Engineer: The binder covers a mostly helical surface of a CobE/GbiG C-terminal domain-containing protein from Actinomycetes, where charged side chains mix with leucines and valine. It is a nanobody, numbered sequentially along its chain.

Target: MIVVGVGASRGVTAEELLDLVQDTLAGLGLELRAVGRLATVEGKGDEEGLVEAARVLGVPLVTHSAAALAAVNVPNPSDAALAAVGTPSVCEAAALIETGAHLLVPKRRSSPSNGPALCTIAVARTAEHPSKENHP

Starting design: EVQLVESGGGLVQAGGSLRLFCAASGFPVDSDIIAWLRQAPGKRREWVALIGFLDNVLYADSVKDRFTISRDNAKNTVSLQMNSLKPEDTAIYFCARGLQGYRQLWGQGTQVTVSS

Co-folded model of the target and the binder:
């Protein structure tokens, strides 16, 4: 399962986030249908752009506490982010927090045509749990 | 190959309506996000509407409540119903698989001109 971890500033649009996700997955030869969930930090679970992006993708938006994310080892930590939000990288930690996750793409920043970049993502692959059940 | 062909553009008076069609070949229209974008003369291309998985839709603020995107899987098409058209809606309209600019053009687009 593909997990997209998201770090976002207030006011990010679904269009900006979806554009970044699609561009990033295209570089891996993956289609948007491959995404199994979006993941981020608590407090962003009601950020409209993230909620709308998850809805368009047809996937859940999952949140994790800042404390849980702070415990995740990430390849691109930031002292400024750690000081400001208590976790060294929201998008990478959220992508990697699930058991057996392997990072496919480290932190990438959006490139909107107008204004500052308001989001980052990281892409991880996790073990697929529901499709491997052999219960009948 | 992915192919997307836009049609249904034309000249319409302000306040009028127009319906655009995007015909897809090479993939099912429900297998990815399909978007409508537009580019007015001298302006950057901008996102207008999109339809995602399970027919979830999203609109740019400038067209919300006036435009409606829908999908017809039997005809493998996506359409854009445009109501209450304004002169500022004048643009070439493109459909694309996804939102990325370099990948939304698989034909020439369809011109919409709204006269006052």
């Amino acid at each position: 399962m593909i997990v997209v971890g998201v770090g976002a500033s207030r006011g990010v649009t679904a269009e900006e986030l979806l554009d970044l996700v699609q561009d990033t997955l295209a570089g891996l030869g993956l289609e948007l249908r491959a995404v199994g969930r979006l993941a981020t930090v608590e407090g962003k679970g009601d950020e409209e752009g993230l909620v709308e992006a998850a809805r368009v993708l047809g996937v859940p938006l999952v949140t994790h506490s800042a404390a849980a994310l702070a415990a995740v080892n990430v390849p691109n930590p930031s002292d400024a982010a750690l000081a400001a939000v208590g976790t060294p990288s929201v998008c990478e930690a959220a992508a990697l927090i699930e058991t057996g996750a392997h990072l496919l793409v480290p932190k990438r920043r959006s490139s909107p045509s107008n204004g500052p970049a308001l989001c980052t993502i990281a892409v991880a692959r996790t073990a697929e749990h529901p499709s491997k059940e052999n219960h009948p | 190959e992915v192919q997307l062909v836009e049609s249904g553009g034309g000249l319409v008076q302000a306040g009028g309506s127009l319906r655009l069609f995007c015909a897809a070949s090479g993939f099912p229209v429900d297998s990815d996000i399909i978007a409508w974008l537009r580019q007015a003369p001298g302006k950057r291309r901008e996102w207008v509407a999109l339809i995602g998985f399970l027919d979830n839709v999203l609109y740019a603020d400038s067209v919300k409540d006036r435009f409606t995107i829908s999908r017809d899987n039997a005809k493998n098409t996506v359409s854009l119903q445009m109501n209450s058209l304004k002169p500022e809606d004048t643009a070439i309209y493109f459909c694309a698989r996804g939102l990325q600019g370099y990948r939304q053009l698989w034909g020439q687009g369809t011109q919409v001109t709204v006269s006052s």

Analyst: The structures, and the verdicts on whether a substitution helps, harms or changes nothing, are computed rather than measured. At the start, binder I33, L50 and F53 cover a hydrophobic patch formed by target L32, V56 and L57. Binder L58 rests on target E52, and binder L99 lies along target E15, L18 and D19.

Engineer: What does D32Y, in CDR1, do in the first round?

Analyst: Predicted binding is weaker. Binder D32 sits near the like charge of target E31, so removing it might seem helpful, yet the model finds no reliable placement for the variant. The contacts don't explain why.

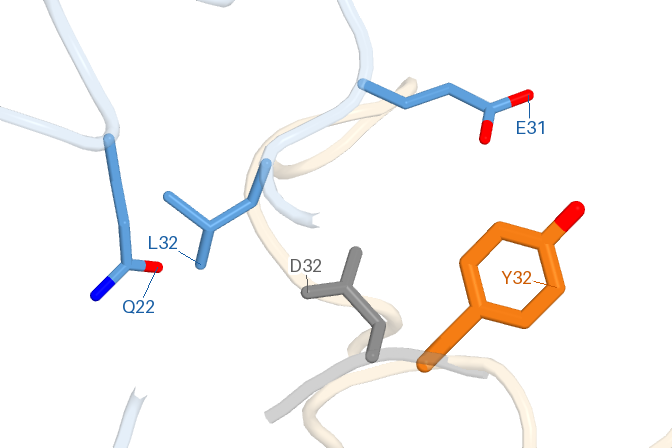
D32Y near target Q22, E31 and L32, with the old side chain gray, the new one orange and target residues blue. Here and below, any dashes link polar atoms that lie close in one sampled model; some don't hold up in repeat predictions, and the text doesn't count them.

Engineer: And R103N, in CDR3?

Analyst: That design is less likely to bind than the start, by the model. Binder R103 has no consistent contact to lose, and the variant's pose is uncertain, so the cause is unclear. The start remains the running best.

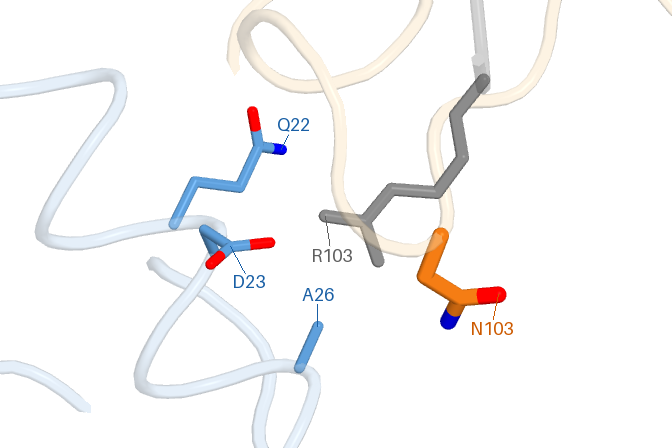
R103N laid onto the earlier design's pose, beside target Q22, D23 and A26.

Engineer: What if R103N comes with F53H, in CDR2?

Analyst: Predicted binding is stronger, and both substitutions enter the running best. Binder H53 lies against target L32, R33 and L57 as the phenylalanine did, though without its backbone hydrogen bond to target V56. Binder N103 meets target A26, while binder I33 trades target V56 for L18 and Q22, which binder L99 releases. Histidine helps when N103 is present, but its effect alone is unknown.

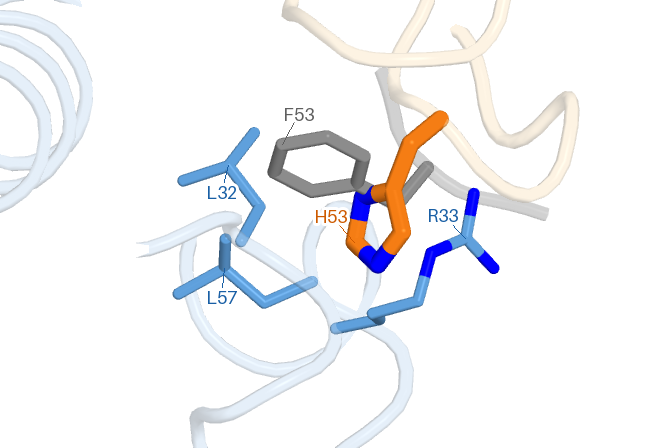
F53H with target L32, R33 and L57, the old binder laid onto the new pose.

Engineer: How does S31L fare in CDR1?

Analyst: The model rates it more likely to bind, so it is carried forward. Binder S31 only grazed target L32, whereas leucine settles against target E31, plausibly covering the nonpolar stem of that side chain. Binder Q100 also gains contact with target P112.

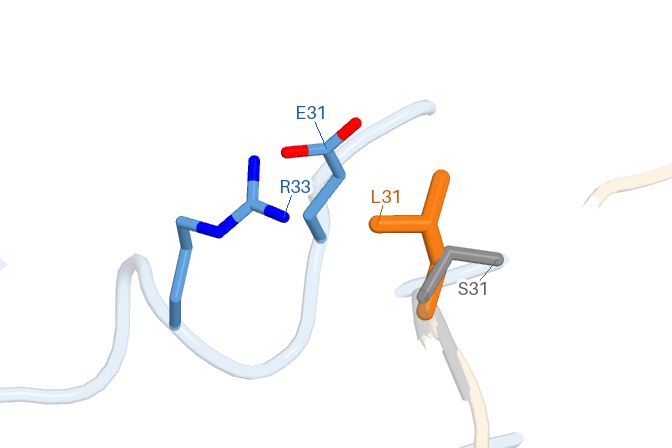
S31L beside target E31 and R33.

Engineer: What about Y102V, in CDR3?

Analyst: It weakens predicted binding and is dropped. Binder Y102 just brushes target D23, and valine hydrogen-bonds to it through the backbone. That apparent gain doesn't account for the decline.

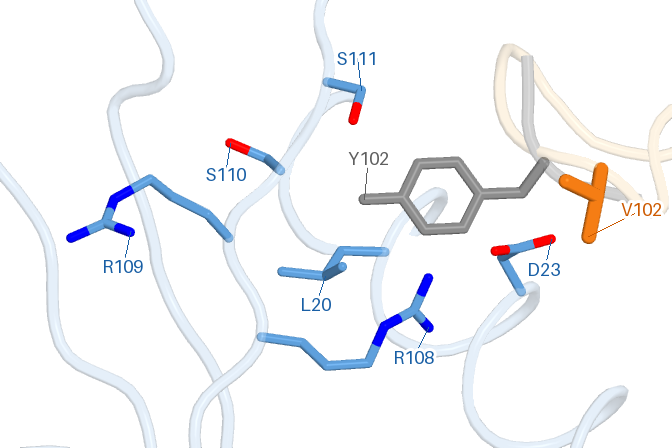
Y102V near target D23, R108 and S111.

Engineer: And L99D, in the same loop?

Analyst: Predicted binding is far weaker, and leucine stays. Binder L99 lies against target E15 and D19, with a backbone hydrogen bond to D19. The variant has no dependable pose, probably because aspartate brings a negative charge between two acidic residues.

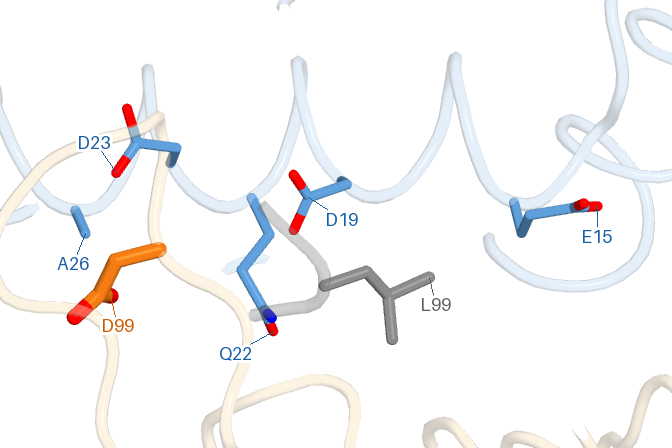
L99D laid onto the earlier pose, near target E15, D19 and Q22.

Engineer: This round pairs I33V in CDR1 with Y102L in CDR3. What happens?

Analyst: The pair is far less likely to bind, by the model, and neither is kept. Binder I33 nestles against target L18, Q22 and L32, while binder Y102 has little contact. The variant cannot be placed with confidence. Valine may be too short to fill that patch, but the two effects can't be separated.

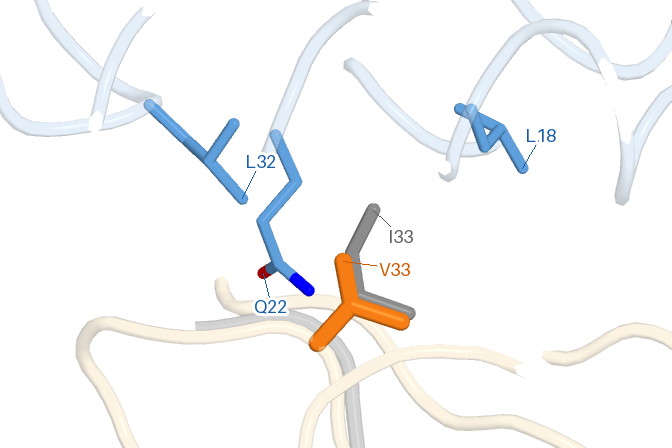
I33V laid onto the earlier pose, with target L18, Q22 and L32.

Engineer: What does N103D do in CDR3?

Analyst: Binding is predicted to be weaker, so asparagine remains. Binder N103 hydrogen-bonds to target D23 through both backbone and side chain, whereas aspartate hardly reaches it. Swapping a hydrogen-bond donor for a like charge is the likely cost.

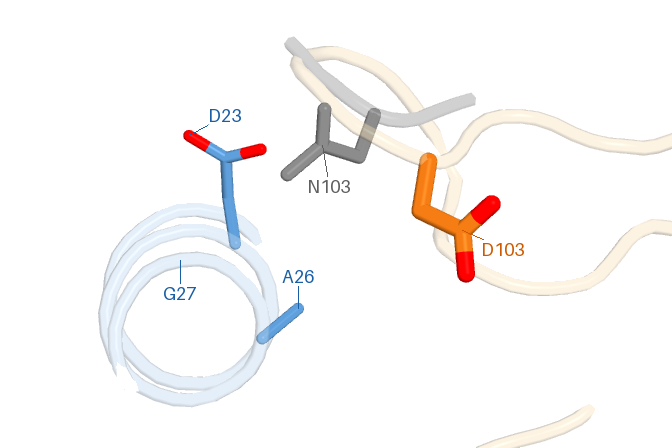
N103D beside target D23, A26 and G27.

Engineer: And L58Q, in CDR2?

Analyst: Much weaker predicted binding rules it out. Binder L58 leans on target E52, and with glutamine the model settles on no clear arrangement. This suggests that the position needs nonpolar packing, even though its partner is charged.

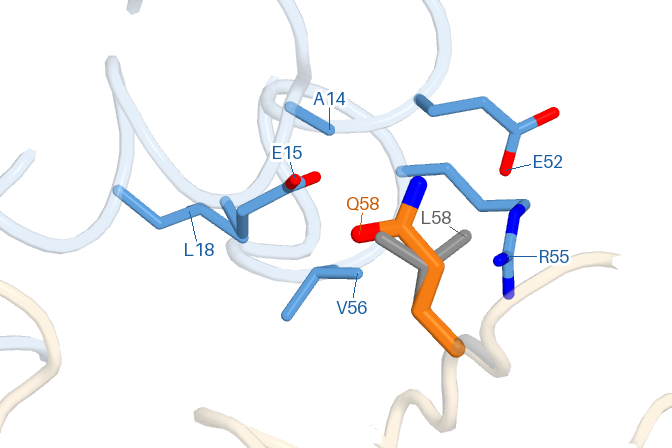
L58Q laid onto the earlier pose, near target E52, R55 and V56.

Engineer: How about L54P, also in CDR2?

Analyst: By the model, it is less likely to bind, and it is set aside. Binder L54 skims target L57 and G58, while proline makes no lasting contact. Binder L31 and D32 gain hydrogen bonds, but binder I33, R44 and L50 each lose some packing. Proline's rigid backbone may shift how the binder sits.

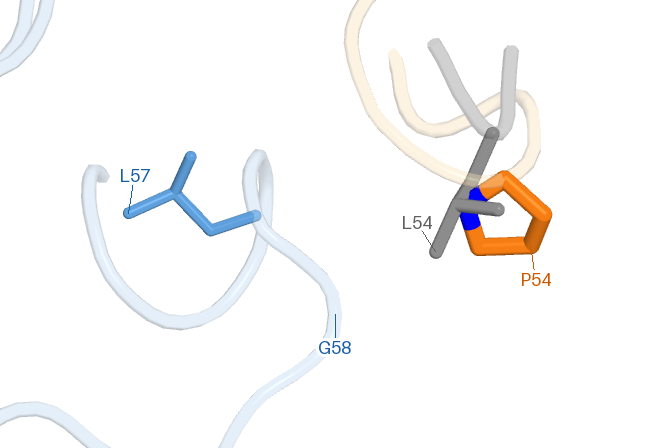
L54P beside target L57 and G58.

Engineer: What comes of N103H, in CDR3?

Analyst: Predicted binding is about the same, so the running best keeps asparagine. Histidine retains the backbone hydrogen bond to target D23 and loses the side-chain one, but lies against target D23, A26 and G27. The added packing may offset the lost bonding.

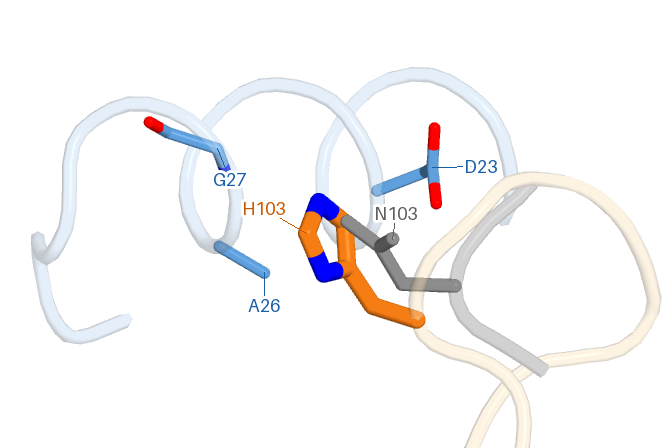
N103H with target D23, A26 and G27.

Engineer: And D32Y in CDR1, on the present running best?

Analyst: Predicted binding is far stronger, making this the new running best. Binder D32 only grazed target Q22 and L32, while tyrosine rests against Q22. The same substitution hurt the starting design, so its value depends on context. Perhaps the substitutions kept since then position CDR1 so that the ring fits.

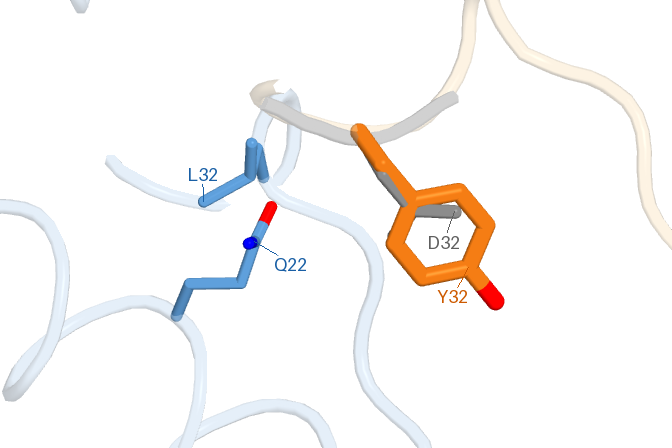
D32Y beside target Q22 and L32.

Engineer: What about V57S in CDR2 together with G101D in CDR3?

Analyst: Together they give weaker predicted binding, and both are dropped. Binder S57 keeps valine's backbone hydrogen bond to target R55. Binder G101 lay lightly against target D23 and R108, and aspartate instead bonds to target S113. However, binder N56, Q100 and N103 each lose hydrogen bonding, which may outweigh that gain. Neither substitution can be blamed alone.

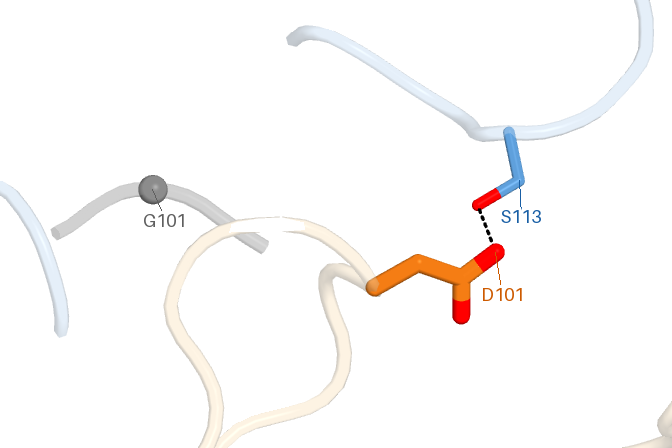
G101D with target S113, the old binder laid onto the new pose.

Engineer: And I33L in CDR1 with Q100T in CDR3?

Analyst: The design is about as likely to bind, by the model, and the running best stands. Binder L33 keeps isoleucine's contacts with target L18, Q22 and L32, adding packing on Q22. Binder T100 preserves the hydrogen bonds to target D19, but loses the bond to target S111 and the contact with P112. Each seems to conserve the essential chemistry, though opposing effects could be cancelling.

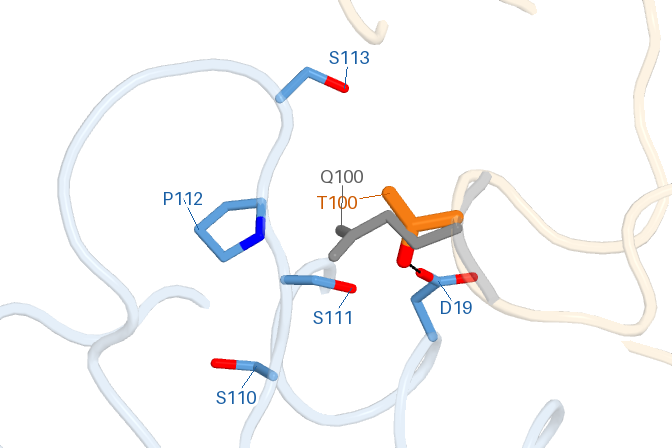
Q100T near target D19, S111 and P112.

Engineer: How does L58E do in CDR2?

Analyst: It is far less likely to bind, by the model, and is discarded. Leucine's packing on target E52 gives way to an uncertain pose. Charge repulsion may contribute, but neutral glutamine also fares badly here, so losing the hydrophobic side chain is the likelier common cause.

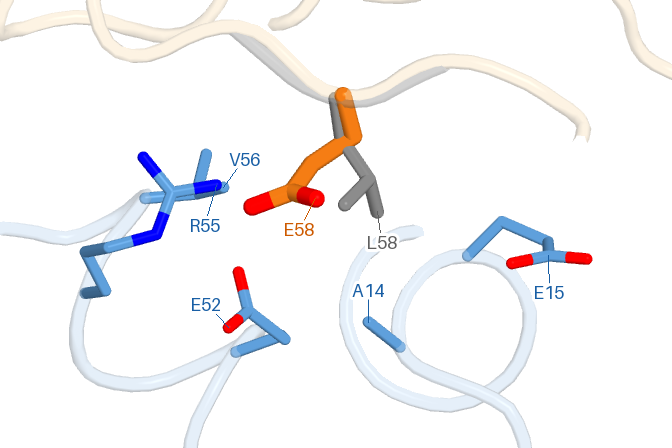
L58E laid onto the earlier pose, near target E15, E52 and R55.

Engineer: And next door, V57D?

Analyst: Predicted binding is essentially unchanged, and valine stays. Both residues hydrogen-bond to target R55 through the backbone, which probably explains why such a different side chain is tolerated.

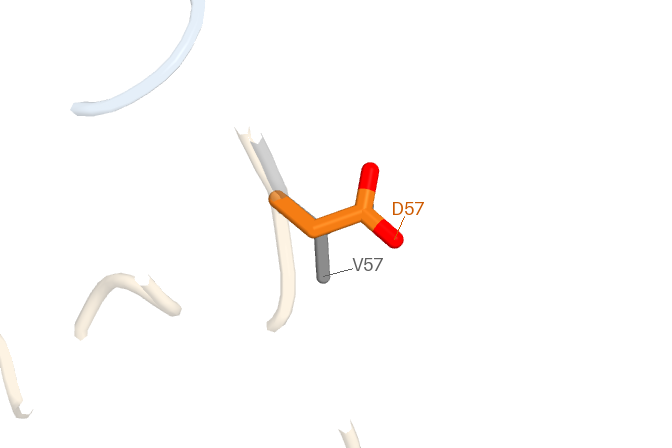
V57D, with no target residue close enough to be drawn.

Engineer: What if V57D is combined with I33E, in CDR1?

Analyst: Then predicted binding is far weaker, and the pair is rejected. No trustworthy pose remains. Since V57D alone is neutral, I33E is the likely cause: it puts a charge where isoleucine sat against the hydrophobic target residues L18 and L32.

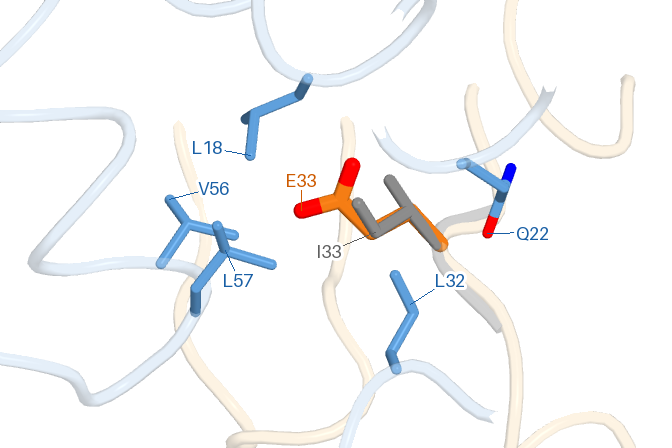
I33E laid onto the earlier pose, with target L18, Q22 and L32.

Engineer: What does G52V do in CDR2?

Analyst: The model makes it much less likely to bind, so glycine is retained. Binder G52 scarcely meets target V56. Valine presses against it, but binder L50 loses its hold on target E15 and V56. The extra bulk may wedge the surfaces apart.

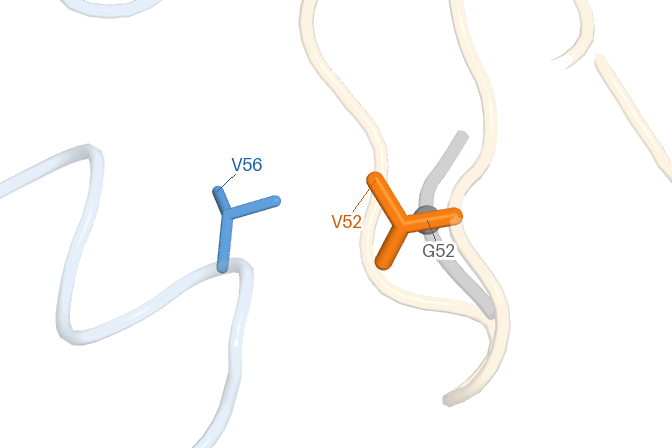
G52V beside target V56.

Engineer: Which design is best overall?

Analyst: The one carrying S31L, D32Y, F53H and R103N. Its predicted binding is far stronger than the start's, and its interface is modelled with confidence.

Final design: EVQLVESGGGLVQAGGSLRLFCAASGFPVDLYIIAWLRQAPGKRREWVALIGHLDNVLYADSVKDRFTISRDNAKNTVSLQMNSLKPEDTAIYFCARGLQGYNQLWGQGTQVTVSS

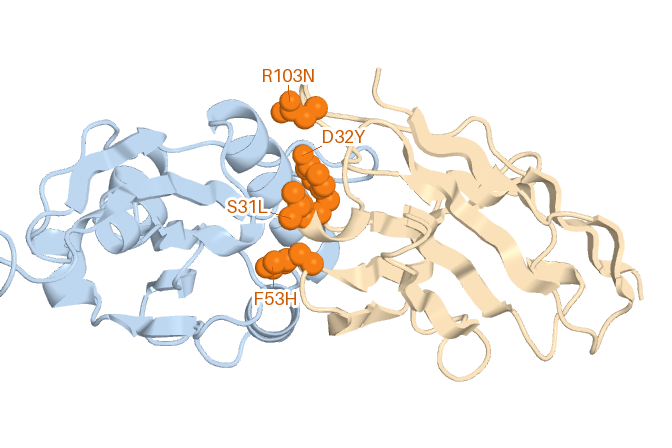
The whole final complex, with the target pale blue, the binder pale orange and side chains that differ from the start as orange spheres.

Engineer: So what does this target want from a binder?

Analyst: The predictions favor hydrophobic anchors: isoleucine or leucine at binder position 33 against target L18 and L32, leucine at 58 against target E52, and leucine at 99 along target D19. Around them, they favor binder L31 on target E31, binder H53 on target L32, R33 and L57, and, with the other kept substitutions present, binder Y32 on target Q22. The acidic target residues D19 and D23 suit neutral hydrogen-bonding partners, such as glutamine or threonine at binder position 100 and asparagine or histidine at 103.

On the binder, the predictions argue against acidic side chains at 33, 99 and 103, polar ones at 58, valine at 102, proline at 54 and added bulk at 52. Position 57, which bonds through its backbone, appears more forgiving.